The starting design is a nanobody modelled against a stretch of strand and loop on its target, a bacterial VOC domain-containing protein.

Target sequence: MITGLAHTGICVPDCAAAVAFYREVLGLQVLSPPFVMAGNAIRDDMGGLVSDPTMKAAIVGLPGDGDRVLEVIEYLNIEGSGHRAAAALSDHGLTHVALICDDLDSTRADLESKGVRFLVDGIAEVARVRTTWFADPWGVVFILVEKSRPERPYFAQWD

Starting nanobody, numbered sequentially along the chain: EVQLVESGGGLVQTGGSLRLSCTASGSNIGSYRAGWYRQVPGTQYELVAGILSDGTTAYEDSVKGRFTISRDNAKNTLYLQMNSLKPEDTGMYYCAGPDEDAEGFSWGQGTQVTVSS

Computed backbone of the complex, before any changes:
């Protein structure tokens, strides 16, 4: 029985650089620093998906969020296809990661001061949430969400 | 709480050897992955060598063949044998591993390694 949503994986060309961005710019906590994963257990797990993988992996997230974390992966022995630009939201597949913030105006201003490229000019209000959108340096699309009722879950904001 | 104490750093000439030790308390070093990280001043931490709970080891490319990570579960101690040392190996060396109580990794205080030319 599936009991929850857990981590999301992000593949990057440089694990240490991505971890630094998520920590220093986005303010995420490094729960597990970059660590090399290889050997028989890794081949048994994913060798059918990636040939003989050797990877550098890290976990970033927030205290108290349990398994809802980002896994940041760099494959060391496999050439990537290069940097990705931010994908269009209408492309099929995974499109974005959402982050909750307590004060969207100040959070956006802080991220702008740190060089983050926002995909929209300002802050919108929709379905009782305030939102804005940005891309990280590797093309991952994020939405920042400020809930009008912060103690209630995201799905209960609409209406 | 996991506590980690490093020792064995020092000053050594190029081509020399050092053995770093990291003694753990509050956890069994053999039950979780653990690693040695280093920081050259003004840079980010980098993983030097890691050992998984099943004993699988992995190394950063720049130290392969020169450094060996091992552990002694009876002494609750992690080791890093460093051979053929180079000036670019100079830095502060830390051992680190998971700590559920800290909701992250626990780190030692570090031990300085200085390799003179």
């Amino acid at each position: 029985m599936i009991t929850g949503l857990a981590h999301t994986g992000i593949c990057v060309p440089d694990c240490a650089a991505a971890v630094a961005f998520y920590r220093e710019v986005l303010g995420l906590q490094v729960l597990s620093p970059p660590f090399v994963m290889a050997g028989n257990a890794i081949r048994d797990d994913m060798g059918g998906l990636v040939s003989d993988p050797t990877m550098k992996a890290a976990i970033v997230g927030l205290p108290g969020d349990g398994d809802r974390v980002l896994e940041v992966i760099e494959y060391l022995n496999i050439e990537g296809s290069g940097h990705r630009a931010a994908a269009a939201l209408s492309d099929h597949g995974l499109t974005h990661v959402a982050l909750i913030c307590d004060d969207l105006d100040s959070t956006r201003a802080d991220l702008e001061s740190k060089g983050v490229r926002f995909l929209v000019d300002g802050i919108a209000e929709v379905a009782r949430v305030r939102t804005t959108w940005f891309a990280d340096p590797w093309g991952v699309v994020f939405i920042l969400v400020e809930k009008s009722r912060p103690e209630r879950p995201y799905f209960a904001q609409w209406d | 709480e996991v506590q980690l104490v490093e020792s064995g750093g020092g000053l050594v000439q190029t081509g020399g050897s050092l053995r770093l030790s990291c003694t753990a308390s509050g956890s069994n070093i053999g039950s979780y992955r653990a690693g040695w990280y280093r920081q050259v001043p003004g840079t980010q931490y980098e993983l030097v060598a890691g050992i998984l709970s099943d004993g699988t080891t992995a190394y950063e490319d720049s130290v392969k063949g020169r450094f060996t990570i091992s552990r002694d579960n009876a002494k609750n101690t992690l080791y890093l044998q460093m051979n053929s040392l180079k000036p670019e190996d100079t830095g502060m060396y830390y051992c680190a591993g998971p700590d559920e109580d800290a909701e992250g990794f626990s780190w030692g205080q570090g031990t300085q390694v200085t390799v003179s030319s």

The binder's Tyr37, Leu47, Leu52, Ala58, Phe105 and Trp107 cover a largely hydrophobic strip running from the target's Pro33 to Met37. Binder residues Arg33, Gln44 and Glu103 make hydrogen bonds, and Glu60 forms a salt bridge with target Lys56. Every structure and every verdict on binding here comes from computation, not experiment.

Round one changes isoleucine 51 to valine in CDR2 and glycine 104 to proline in CDR3. The original residues graze target Phe35 and Leu31, respectively. The pair is predicted to make a much poorer binder than the starting design. No reliable binding position emerges. Proline may restrict the loop's backbone, but the two effects cannot be separated.

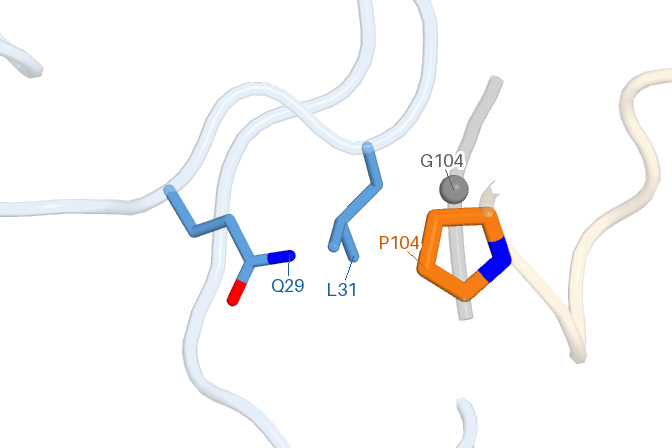
Glycine 104 to proline, laid onto the earlier pose near target Gln29 and Leu31, with the old side chain gray, the new one orange and target residues blue. Only one of the repeated predictions is pictured each time, with dashes for its possible hydrogen bonds; only those that persist from model to model count as bonds in the text.

Round two changes isoleucine 51 to leucine, again at the fringe of target Phe35. In this variant, predicted recognition of the target is poorer. Its placement is uncertain, which so faint a contact does not explain.

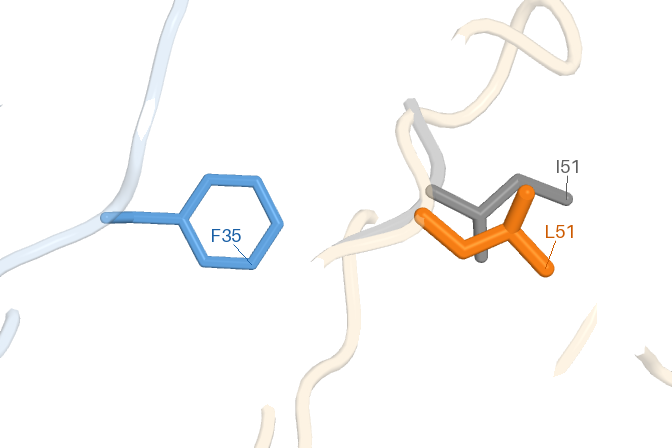
Isoleucine 51 to leucine, near target Phe35.

Round three changes alanine 58 to valine, at a CDR2 position resting against target Val36. The variant's computed affinity is much higher than the starting design's. Valine keeps that contact, and binder Phe105 now also reaches target Phe35. Two extra methyl groups probably fill out the hydrophobic fit. Val58 is carried forward.

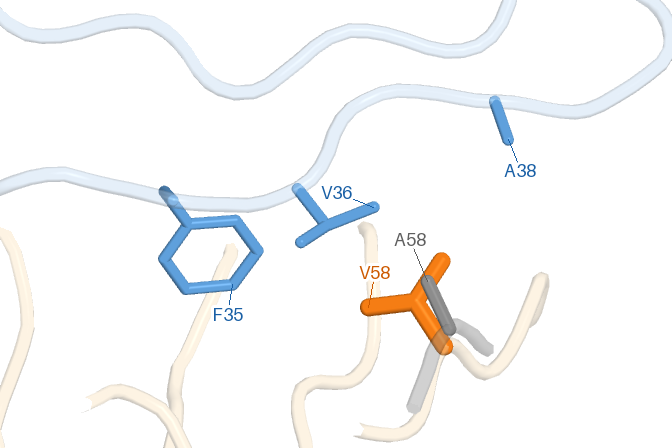
Alanine 58 to valine, with target Phe35, Val36 and Ala38.

Round four changes arginine 33 to valine and glutamate 103 to valine. The arginine, in CDR1, hydrogen-bonds to target Ser32 and lies against Phe35; the glutamate, in CDR3, touches target Pro63 and hydrogen-bonds to the Gly64 backbone. Together, the substitutions yield a far looser predicted binder than the best design so far. The model finds no convincing arrangement, perhaps because valine offers neither the reach nor the polar tip of either residue.

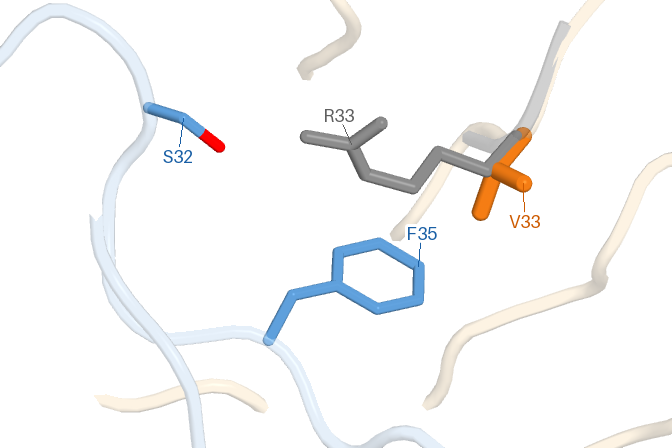
Arginine 33 to valine, laid onto the earlier pose beside target Ser32 and Phe35.

Round five changes valine 58 to tryptophan, against target Val36, and glutamate 103 to aspartate, against target Pro63 and Gly64. The computed effect on binding is strongly negative. The complex cannot be placed with confidence. Tryptophan may be too bulky, aspartate too short, or both.

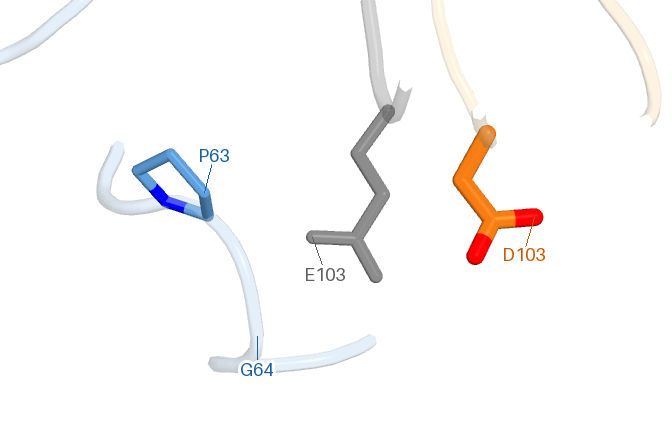
Glutamate 103 to aspartate, laid onto the earlier pose beside target Pro63 and Gly64.

Round six changes glycine 35 to serine, at a CDR1 position that just brushes the target's Phe35. This variant is expected to bind far less tightly than the best design so far. It has no dependable docking position, suggesting that even a small polar side chain is unwelcome beside the ring.

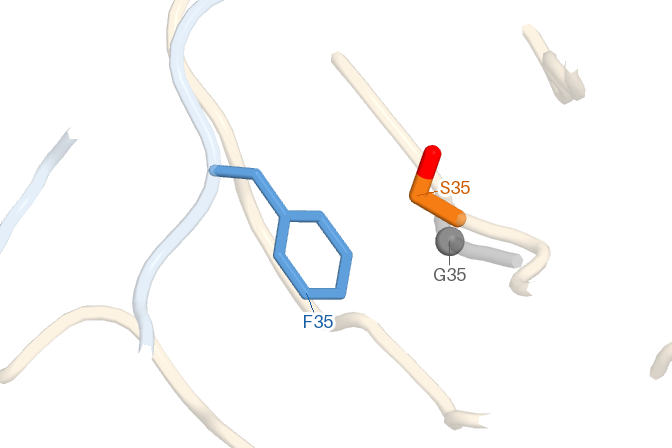
Binder glycine 35 to serine, near target Phe35.

Round seven returns valine 58 to alanine, against target Val36, and changes glycine 104 to aspartate, at the edge of target Leu31. The result is a much poorer predicted binder. Its placement is unresolved, whereas the starting design docked with Ala58. The aspartate therefore probably adds harm of its own by putting a charge beside leucine.

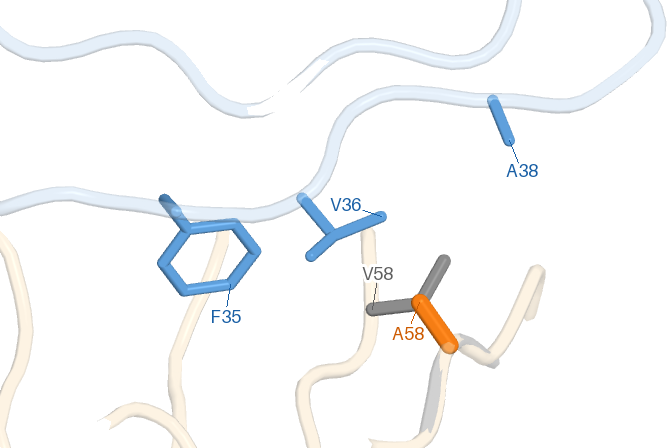
Valine 58 to alanine, laid onto the earlier pose with target Phe35, Val36 and Ala38.

Round eight changes alanine 34 to leucine, at a CDR1 position in marginal contact with target Phe35. Modelled recognition of the target is far poorer. Leucine gains no firmer contact, and binder Phe105 loses its hold on Phe35. The added bulk may disturb the neighbouring residues that cradle the ring.

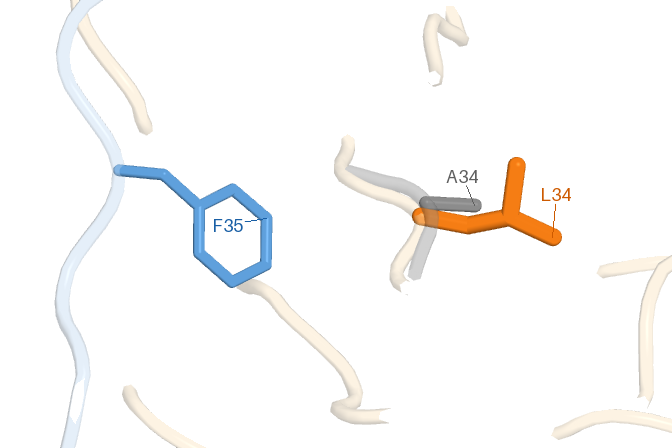
Alanine 34 to leucine, near target Phe35.

Round nine changes arginine 33 to lysine and glycine 50 to histidine. The arginine contacts target Ser32 and Phe35, while the glycine, in CDR2, only skims Phe35. Predicted affinity is much lower than for the best design so far. Lysine keeps only the Phe35 contact, while histidine meets Phe35 and Val36 and hydrogen-bonds to the Val36 backbone.

The binder also shifts: its Tyr37 settles against target Pro34 and its Glu60 pairs with Lys56, but its Leu47 leaves Phe35 and Val36, and its Leu52 leaves Phe35. The new contacts apparently cannot repay the lost hydrophobic packing.

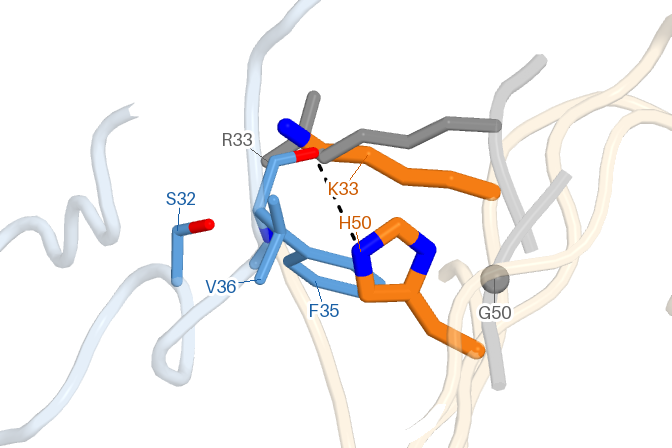
Arginine 33 to lysine and glycine 50 to histidine, with target Ser32, Phe35 and Val36.

Round ten changes glycine 50 to phenylalanine, at the same glancing contact with target Phe35. This substitution yields a far looser binder in the model. No credible complex forms. Together with the histidine variant, this suggests that glycine leaves room the target's ring needs.

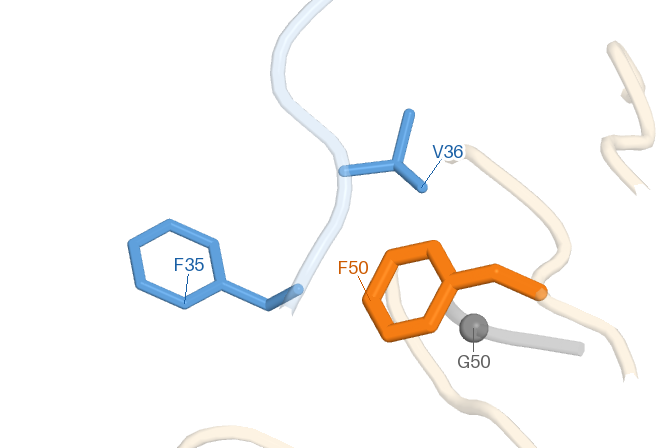
Glycine 50 to phenylalanine, near target Phe35 and Val36.

Round eleven changes glutamate 103 to threonine, where the binder meets target Pro63 and the Gly64 backbone. The predicted effect on binding is strongly negative. Threonine makes no lasting contact, and binder Phe105 loses both its backbone hydrogen bond to target Leu31 and its contact with Phe35. Glutamate's reach seems to anchor CDR3, consistent with the earlier variants carrying shorter valine or aspartate.

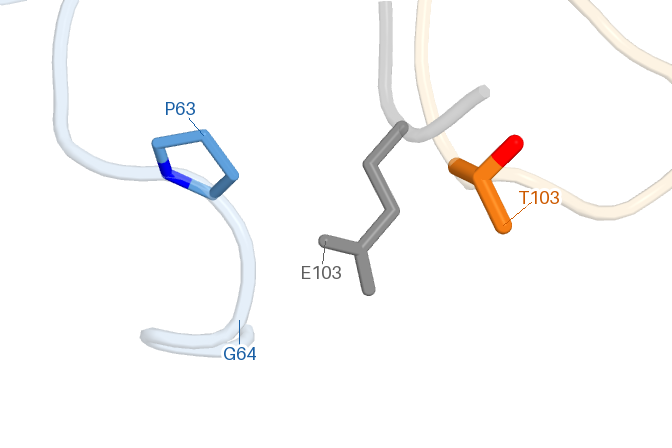
Glutamate 103 to threonine, with target Pro63 and Gly64.

Round twelve changes arginine 33 to lysine and glycine 104 to methionine. The arginine engages target Ser32 and Phe35, and the glycine lightly touches target Leu31. This variant is expected to bind far more tightly than the best design so far. Lysine gives up the Ser32 hydrogen bond but stays against Phe35, while methionine nestles against Leu31. A flexible hydrophobic side chain plausibly suits that leucine better than rigid proline or charged aspartate, although neither substitution is tested alone. Both are carried forward.

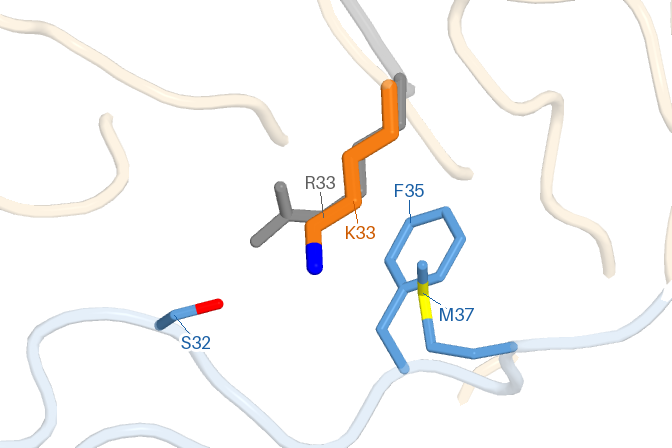
Arginine 33 to lysine, with target Ser32, Phe35 and Met37.

Round thirteen changes alanine 34 to aspartate, at the margin of target Phe35, and leucine 52 to isoleucine, at a CDR2 position touching both Phe35 and Met37. The pair makes a much poorer predicted binder. Aspartate remains peripheral, isoleucine keeps Phe35 but misses Met37, and binder Phe105 parts from Phe35, as it did with Leu34. Either the new charge or the altered branching could be responsible.

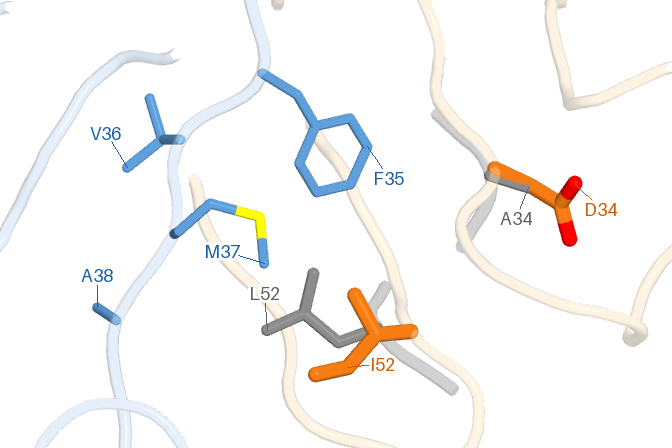
Leucine 52 to isoleucine and alanine 34 to aspartate, with target Phe35, Val36, Met37 and Ala38.

Round fourteen changes phenylalanine 105 to tyrosine. This CDR3 residue lies against target Ser32, Pro33 and Phe35 and shares a backbone hydrogen bond with Leu31. Computed recognition of the target is poorer. Tyrosine retains every contact except Phe35, so its hydroxyl probably fits badly in that nonpolar corner.

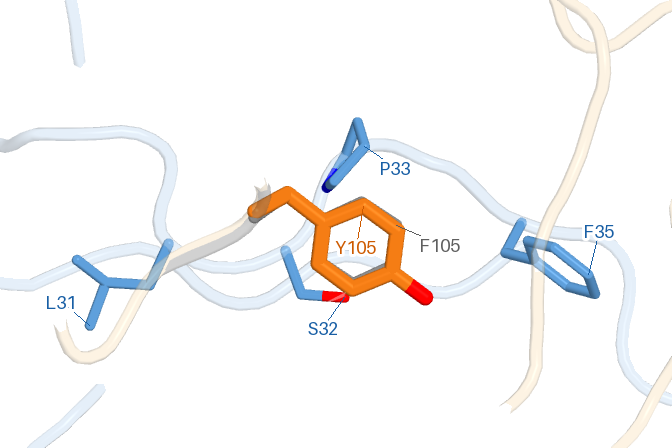
Phenylalanine 105 to tyrosine, with target Leu31, Ser32, Pro33 and Phe35.

Round fifteen returns lysine 33 to arginine and changes glycine 50 to lysine. The old lysine rests on target Phe35, which the glycine only grazes. Predicted affinity is much lower than for the best design so far. The binder's position becomes uncertain. Arg33 was accommodated in earlier designs, so crowding at position 50 is the likelier cause, though it is not isolated here.

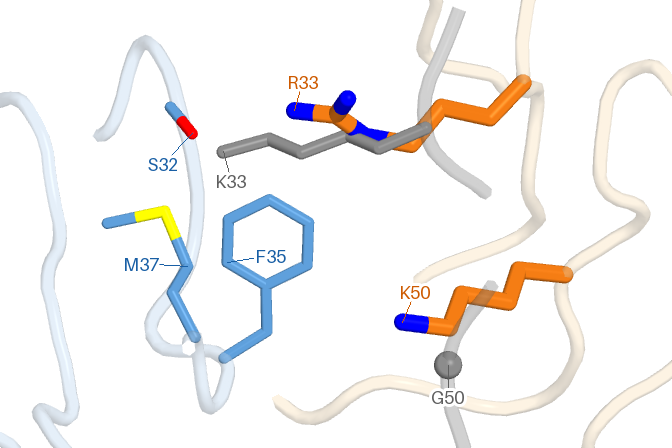
Lysine 33 to arginine and glycine 50 to lysine, with target Ser32, Phe35 and Met37.

The best design overall comes from round twelve and carries Lys33, Val58 and Met104. Its interface is modelled with confidence, and it is predicted to bind far better than the starting design.

Final sequence: EVQLVESGGGLVQTGGSLRLSCTASGSNIGSYKAGWYRQVPGTQYELVAGILSDGTTVYEDSVKGRFTISRDNAKNTLYLQMNSLKPEDTGMYYCAGPDEDAEMFSWGQGTQVTVSS

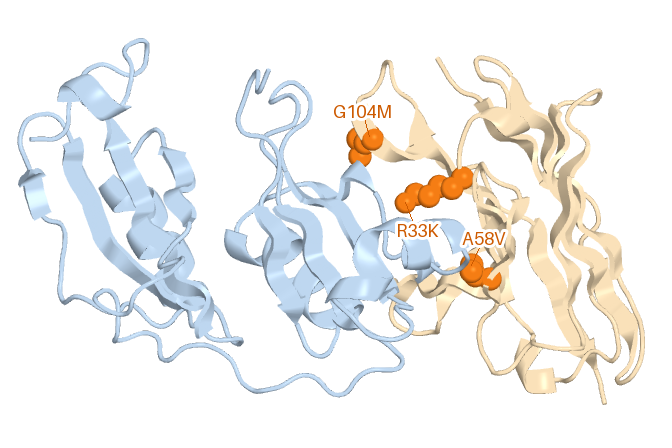
The final complex, with the target pale blue, the binder pale orange and the side chains that differ from the start as orange spheres.

For this target, the predictions favor a close hydrophobic fit along Leu31 to Met37, centred on Phe35. The binder surrounds that ring with Leu47, Leu52, Phe105 and the long side chain of Lys33. Target Val36 suits a modest branched residue at binder position 58, and target Leu31 appears to suit methionine at 104, a gain seen only alongside Lys33. Binder Tyr37 and Trp107, never varied, supply aromatic cover for target Pro33.

The favored polar anchors grip the target's backbone: binder Glu103 at Gly64, Phe105 at Leu31 and Tyr37 at Pro34. The predictions also favor keeping the binder's Ala34, Gly35 and Gly50 small and leaving Ile51 unchanged. They disfavor shortening Glu103, adding a hydroxyl to Phe105, and crowding the space around target Phe35 with extra bulk or polarity.